The target was the guanine nucleotide exchange domain of a translation elongation factor EF1B beta/delta protein from a monocot plant. Its site was a face of beta strands and the adjoining loops.

Target sequence: MAGQKLSVLLDVKPWDDETDMVKLEEAVRSVKMEGLTWGASKLVPVGFGMNKLQIMMTVVDDLVCVDDLVEDHLCAEPVNEYVQSCDIASFNKICKCFRA

Starting antibody Fv: VH: EVKLHQSGAELVNPGASVKISCKAPGYDISLQLVEWVKQRPGHGLEWIGEILPGSGITNYNEKFKDKATFTADTSSNTAYMQLSSLTSDDSAVYYCAKEDFKYWGQGTTVTVSS VL: DIELTQSPSSMYASLGERVTITCKASQDISKVLNWFQQKPGKSPKTLIYHADFLNDGVPSRFSGSGSGQDYSLIISSLEFEDMGIYYCLQDNYNPWTFGGGTKLELK

Co-folded model of the target and the binder:
Amino acid sequence: MAGQKLSVLLDVKPWDDETDMVKLEEAVRSVKMEGLTWGASKLVPVGFGMNKLQIMMTVVDDLVCVDDLVEDHLCAEPVNEYVQSCDIASFNKICKCFRA
Amino acid sequence: EVKLHQSGAELVNPGASVKISCKAPGYDISLQLVEWVKQRPGHGLEWIGEILPGSGITNYNEKFKDKATFTADTSSNTAYMQLSSLTSDDSAVYYCAKEDFKYWGQGTTVTVSS
Amino acid sequence: DIELTQSPSSMYASLGERVTITCKASQDISKVLNWFQQKPGKSPKTLIYHADFLNDGVPSRFSGSGSGQDYSLIISSLEFEDMGIYYCLQDNYNPWTFGGGTKLELK
Repeated sequence: MAGQKLSVLLDVKPWDDETDMVKLEEAVRSVKMEGLTWGASKLVPVGFGMNKLQIMMTVVDDLVCVDDLVEDHLCAEPVNEYVQSCDIASFNKICKCFRA
Repeated sequence: EVKLHQSGAELVNPGASVKISCKAPGYDISLQLVEWVKQRPGHGLEWIGEILPGSGITNYNEKFKDKATFTADTSSNTAYMQLSSLTSDDSAVYYCAKEDFKYWGQGTTVTVSS
Repeated sequence: DIELTQSPSSMYASLGERVTITCKASQDISKVLNWFQQKPGKSPKTLIYHADFLNDGVPSRFSGSGSGQDYSLIISSLEFEDMGIYYCLQDNYNPWTFGGGTKLELK
């Protein structure tokens, strides 16, 4: 189905407990592309004085490959100054663009 | 703050067409889906469909695919919905929304005369 | 189409009261459910995303919960400005569908 809308929850982890989580969120939200909408977010404790950012996004599956977004944008320059890793916590449908 | 401005109220004859506009001054609508919603007293809210203005990709609620047609003009930051072959059942308030329904237009009232 | 059944359809509540509004989906929607508030003569305002994420600028007295088919909107302590109609929306499965609404009136 062309143009399907997917809801995706991302877990975004900083490099360490000294990472500015406000700047981390700003960096994540600065990623723009057609078919990508950022939604609500929250900080979730993960232990050892660290938090992760849980953030919702909505993507148009034909235009946004979630794996490429994570690897090429969220875990790449300039966002990777703040973001160590980004994992898919949940999604409502299987994305067409999963990599092996 | 994003503001969606819709065109004004319409009083139209049965069988005619109407075109509703939804404009986001100073905001680029090409990147995100624009949603269209119908609200009638006593019938609640109905999703009509959506358009991605940059690419022109559309998704229609099957119920409305022969009633509504979405277009957009990205140079003017304006999305459009045309309603065709109007009947009294089409009398409603119509909303546009974007960013997963985070921002809504003020609504456009369409009244189809009897 | 996925049916969303809201309960109650209308209610009266007092200032400071805890209010719970429910939305039951005809099938599992995997928490892809939103809550809106609509005041008389105004367009809807988004309160909650993905069942339990609070939208920016929404007072913390609002919260959401649920999974599968069963979802709730909770107002922990009702304020005067909370009067209006509350709708749920699922946008997991095309067509996106709204609940019938819950009218909240102050005593």

All structures and substitution effects were inferred from computer predictions, not measured. Binder residues carry H: (heavy chain) or L: (light chain), target residues have no prefix, and numbering is sequential along each chain.

In the starting model, H:E35, H:D100 and L:D91 formed salt bridges with K5. H:L31 and H:S55 held the loop at E34 and G35, while L:F53 lay across the strands around L9, K42 and M56.

The first candidate combined H:L31F and H:D100G, and the predicted verdict was a greatly impaired binder. The leucine had rested against E34, while the aspartate had paired with K5 and hydrogen-bonded to T58. Glycine has no side chain for either bond, but the complex was too uncertain to interpret.

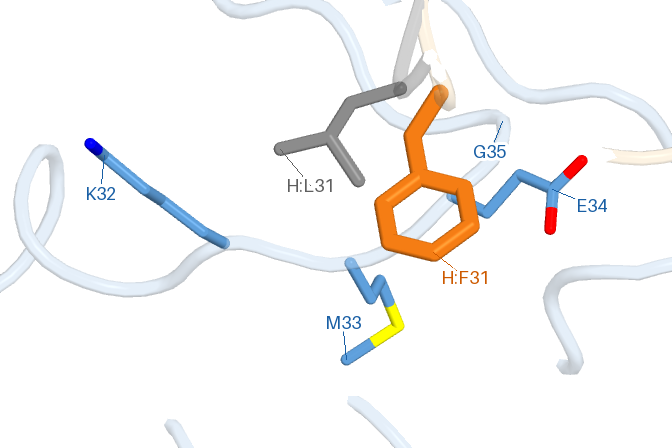
H:L31F overlaid on the earlier pose near E34, with the old side chain gray, the new orange and the target blue. Here and below, any dashes link polar atoms that lie close in one sampled model; the discussion ignores those that don't recur across predictions.

With H:L33M and H:L52I, the modelled interaction lost much of its strength. The leucines had touched V60, E34 and L63. Both replacements were hydrophobic too, suggesting that shape mattered, although no reliable binding arrangement emerged.

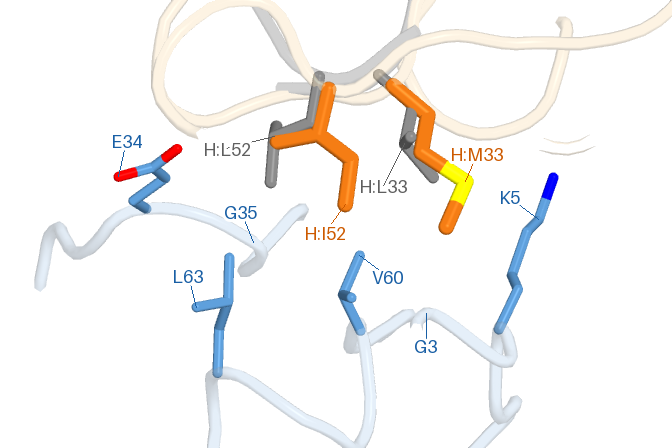
H:L33M and H:L52I overlaid on the earlier pose near V60 and L63.

When H:E50Q and L:H50T were applied, predicted binding fell sharply. The glutamate had only grazed K5, and the histidine had covered M56. The candidate could not be placed confidently, leaving the cause unresolved.

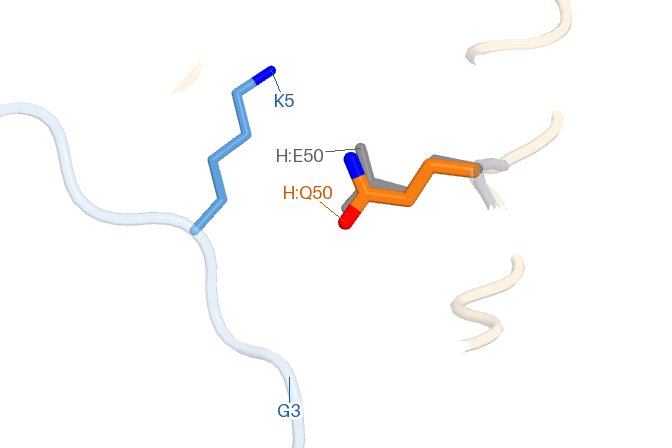
H:E50Q overlaid on the earlier pose near G3 and K5.

Against the starting design, H:E50W with L:K31N was computed to be better. The tryptophan in CDR-H2 lay against G3, where the lack of a side chain can let a flat ring approach the backbone. H:Q32 gained a hydrogen bond to the L36 backbone, although H:E35 lost its salt bridge. Neither L:K31 nor L:N31 made steady contact. Both substitutions were carried forward.

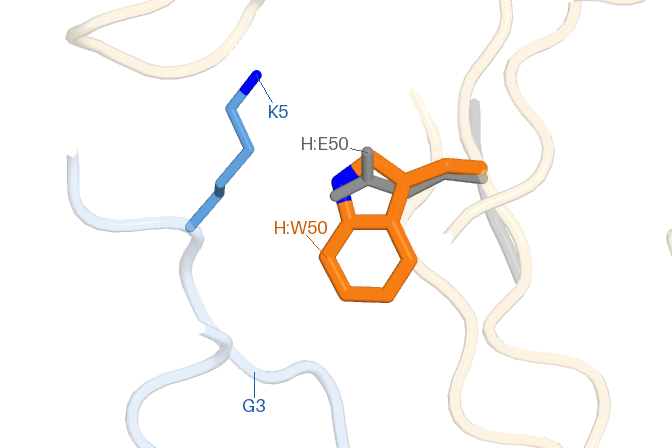
H:E50W beside G3 and K5.

For H:L31D with L:F53Y, the predicted verdict was severe impairment relative to the new best design. The aspartate kept the backbone bond to G35 but brought negative charge beside E34. The tyrosine hydrogen-bonded to Q54 but left L9 and S41. Repulsion, lost hydrophobic packing or both may have been responsible.

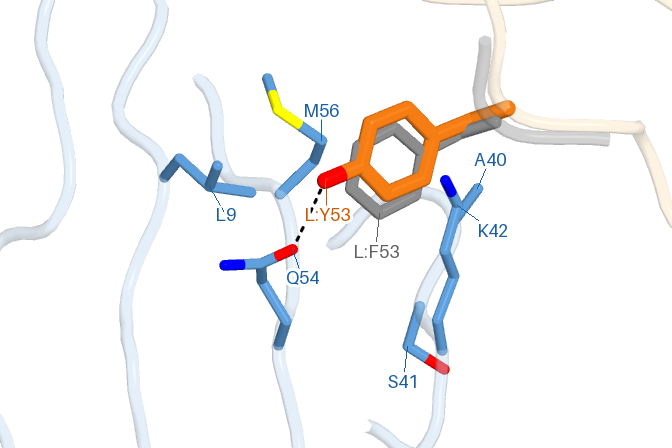
L:F53Y among L9, K42, Q54 and M56.

The interaction made by H:Q32W with L:H50I lost predicted strength. The isoleucine still met M56. The tryptophan spread over K5, T58 and V60 but gave up the hydrogen bond to L36, and L:F53 left M56. Wider contact at one position apparently came at a cost elsewhere.

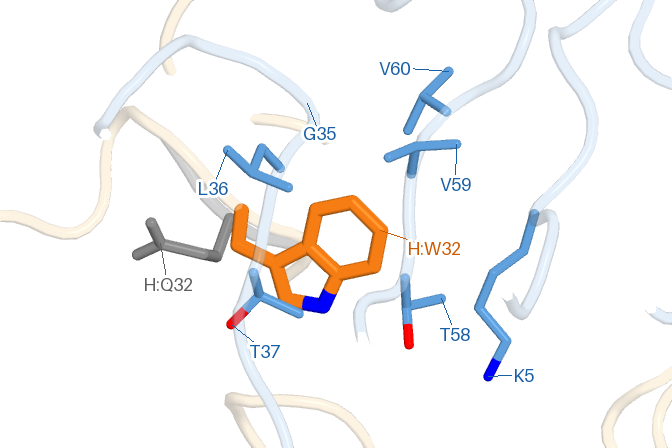
H:Q32W near L36, T37 and V60.

With H:L31I and H:L52Y applied, expected binding dropped steeply. The tyrosine reached L63 and bonded to the G35 backbone, but the isoleucine lost its hold on E34 and G35. H:Q32 and H:S55 also lost backbone bonds, suggesting a disturbed fit along this loop.

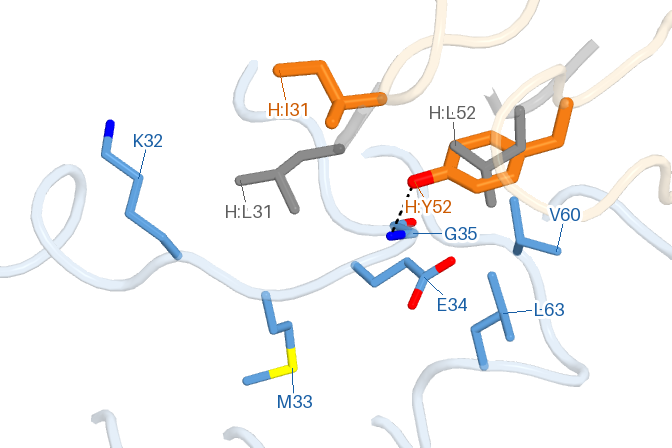
H:L31I and H:L52Y around E34 and G35.

Compared with the best design so far, H:L31K with H:D100S was predicted to be worse. The lysine preserved the leucine's contacts, whereas the serine in CDR-H3 lost the K5 salt bridge and T58 hydrogen bond. The missing carboxylate was therefore the likelier cause.

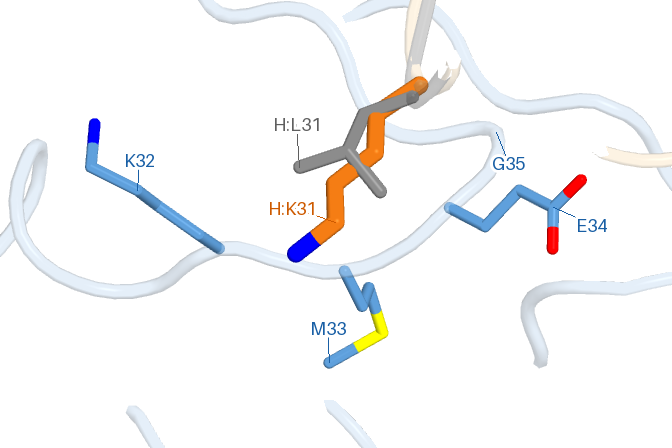
H:L31K beside E34 and G35.

H:L33F with H:D100E gave a much poorer predicted binder. The phenylalanine added packing on T58 and V60, and the glutamate retained the aspartate's bonds. The contacts did not explain the loss, though two larger side chains may have crowded K5.

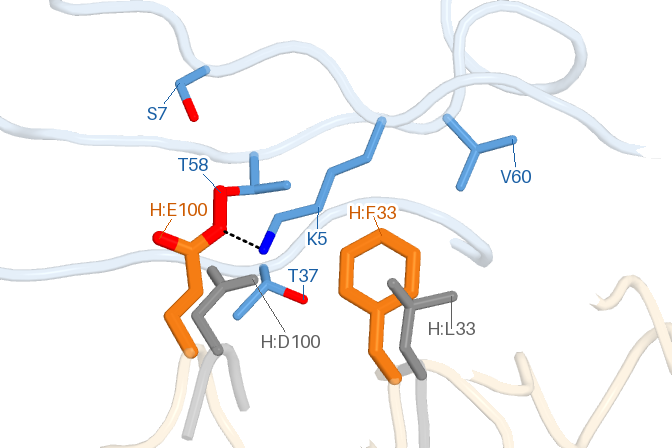
H:L33F and H:D100E near K5, T58 and V60.

The reversion H:W50E, together with L:N94D, weakened the modelled interaction. The ring's packing on G3 vanished, as did the bond from H:N59 to the G3 backbone, while L:D94 made no steady contact. H:E35 regained its salt bridge, apparently without making up the difference.

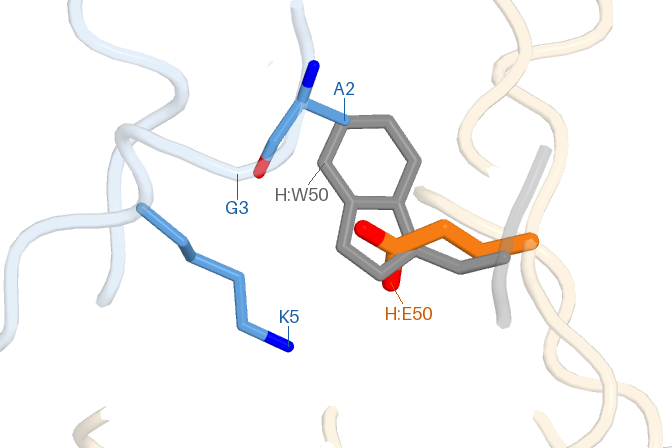
H:W50E near A2, G3 and K5.

When L:Y49P and L:D91K were introduced, predicted binding went far down. The framework proline touched A40, while the lysine in CDR-L3 replaced a salt bridge to K5 with a nearby positive charge. Repulsion was a plausible cause, though proline may also have strained the backbone.

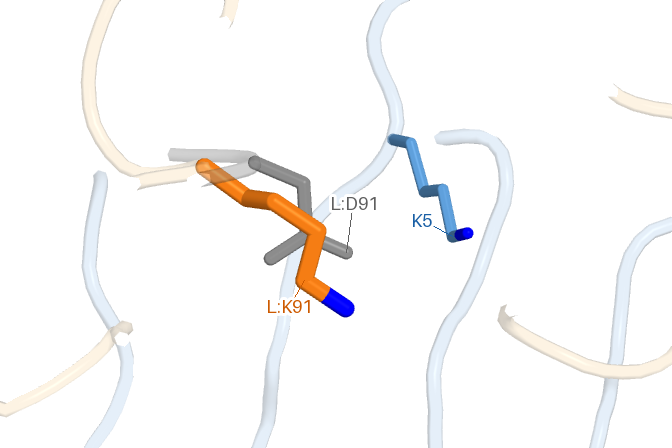
L:D91K beside K5.

Set against the best design so far, H:L52M with H:G54R was computed to be about equivalent. The methionine kept the leucine's contacts and added L63, and the arginine leaned on E34 without forming a salt bridge. This extra packing brought no evident benefit, and neither substitution was kept.

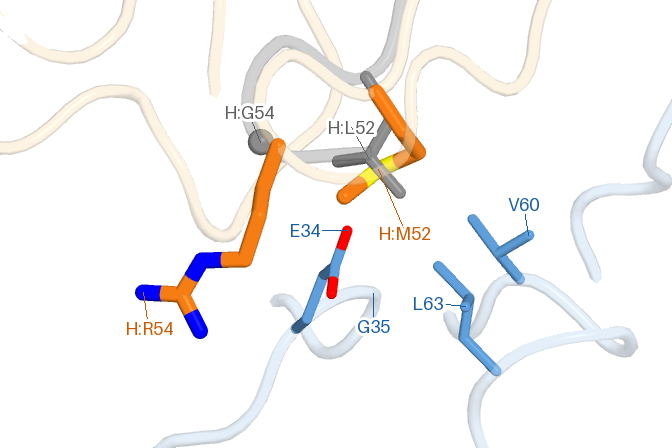
H:L52M and H:G54R near E34 and L63.

For H:T58S with L:N92R, the verdict was a large predicted impairment. The threonine had only brushed the target's amino terminus, and the asparagine had hydrogen-bonded to the target's N92. Arginine might have been repelled by K93, but there was no dependable structure to confirm it.

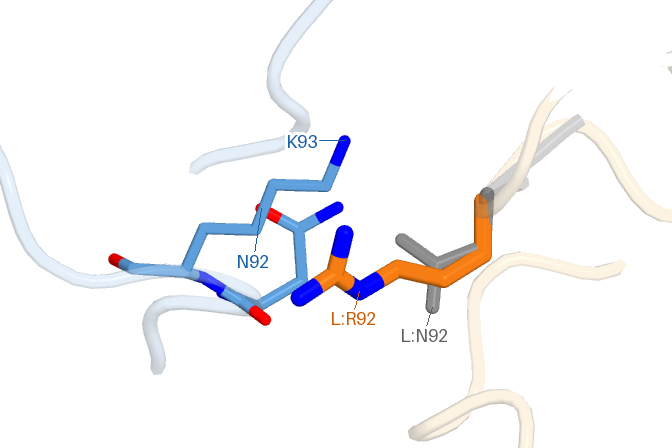
L:N92R overlaid on the earlier pose near N92 and K93.

With H:L33E and L:D52S, the computed interaction lost strength. H:E33 and H:E35 both formed salt bridges to K5, but L:D91 lost its own, and the serine gave up the one between L:D52 and K42. Additional acids around K5 may simply have competed for one charge.

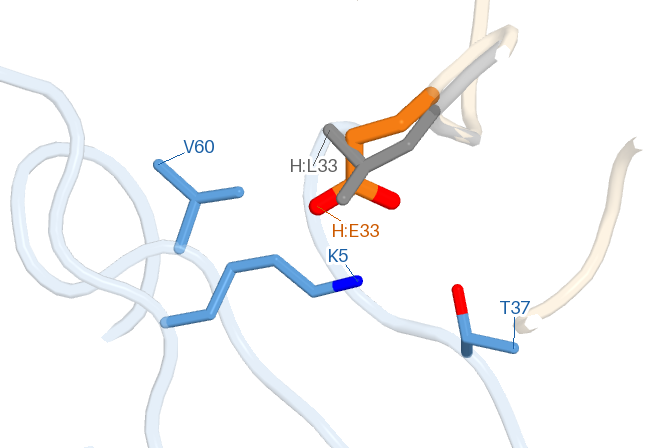
H:L33E near K5, T37 and V60.

When L:N55G and L:N92S were applied, predicted binding went up. The serine kept a hydrogen bond to the target's N92 and made a backbone bond with K93, while L:S30 also settled against N92. A smaller polar side chain may have let CDR-L3 fit more closely. Neither L:N55 nor L:G55 steadily touched the target, but an indirect effect remained possible. Both substitutions were carried forward.

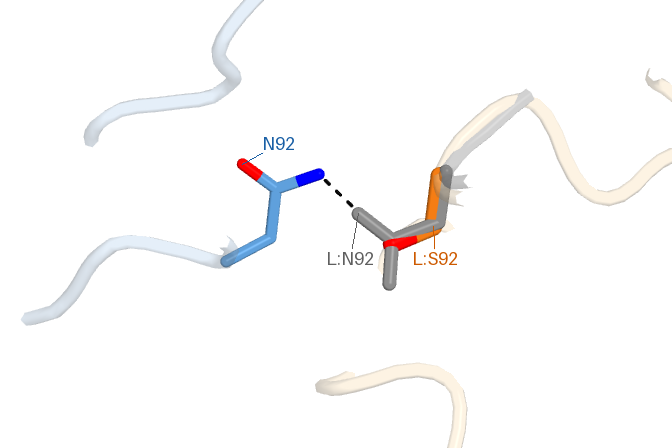
L:N92S beside the target's N92.

Against this new best design, H:S55A with H:N59D was predicted to be far worse. Alanine kept the backbone bond with E34 but lacked the hydroxyl that had also bonded to it, and the aspartate lost the bond to G3. CDR-H2 thus seemed to rely on these polar anchors.

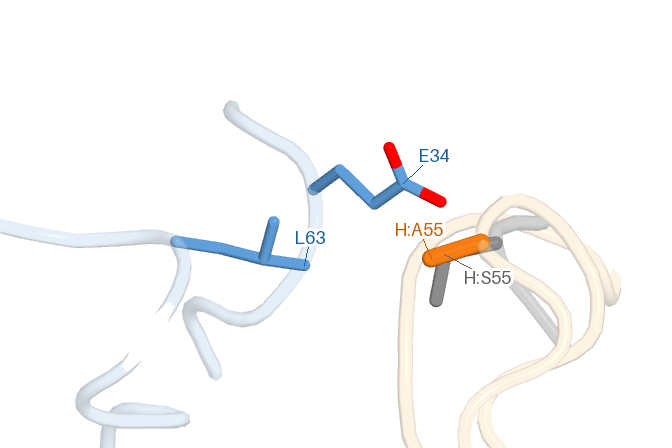
H:S55A near E34 and L63.

H:D100M with L:S92I yielded an impaired binder in the prediction. The methionine lay against G39 and T58 without the K5 salt bridge or T58 hydrogen bond. The isoleucine touched N92 but bonded to neither N92 nor K93. Hydrophobic contact appeared to be a poor exchange for polar bonds here.

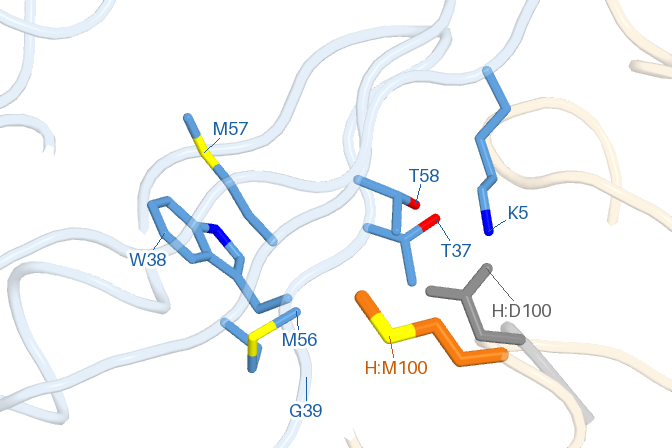
H:D100M near K5, G39 and T58.

The interaction made by H:Q32T with L:N94D gained predicted strength, and both substitutions were kept. The threonine stayed against T37 without the bond to L36, and the aspartate only skimmed G3. These contacts did not explain the gain, but they suggested that the L36 bond was dispensable.

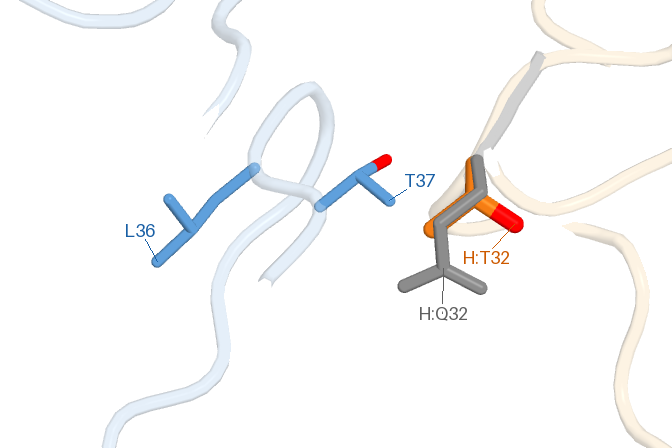
H:Q32T beside L36 and T37.

This last candidate was the best overall, with a confidently modelled interface and far better predicted binding than the start. It carried H:Q32T, H:E50W, L:K31N, L:N55G, L:N92S and L:N94D.

Final sequence: VH: EVKLHQSGAELVNPGASVKISCKAPGYDISLTLVEWVKQRPGHGLEWIGWILPGSGITNYNEKFKDKATFTADTSSNTAYMQLSSLTSDDSAVYYCAKEDFKYWGQGTTVTVSS VL: DIELTQSPSSMYASLGERVTITCKASQDISNVLNWFQQKPGKSPKTLIYHADFLGDGVPSRFSGSGSGQDYSLIISSLEFEDMGIYYCLQDSYDPWTFGGGTKLELK

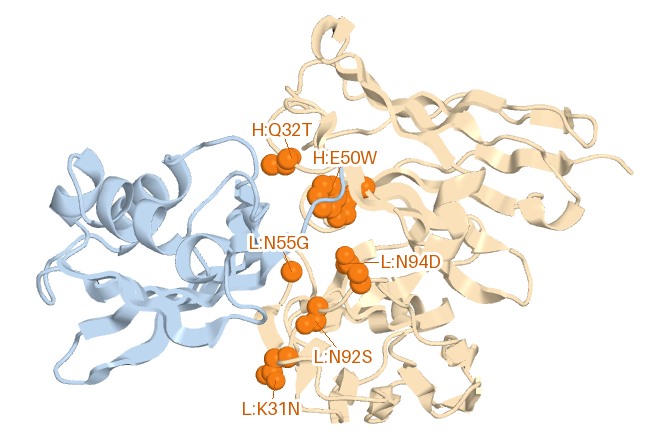
The final complex, with the target pale blue, the binder pale orange and the substituted side chains as orange spheres.

The predictions favored a binder that met K5 with aspartates at H:100 and L:91, flanked by H:L33 and L:W96, and met K42 with another aspartate at L:52. They favored aromatic rings at H:50, against G3, Q4 and V60, and at L:53, over the strands near L9. The E34 loop suited leucine at H:31, leucine or methionine at H:52 and a hydroxyl at H:55. Compact polar residues suited H:32, H:59 and L:92.

The changes to avoid were like charges beside K5 or E34, removal of the polar anchors, and added bulk at H:32, H:33 or L:92. Because substitutions came in pairs, each of these single-position preferences remained an inference.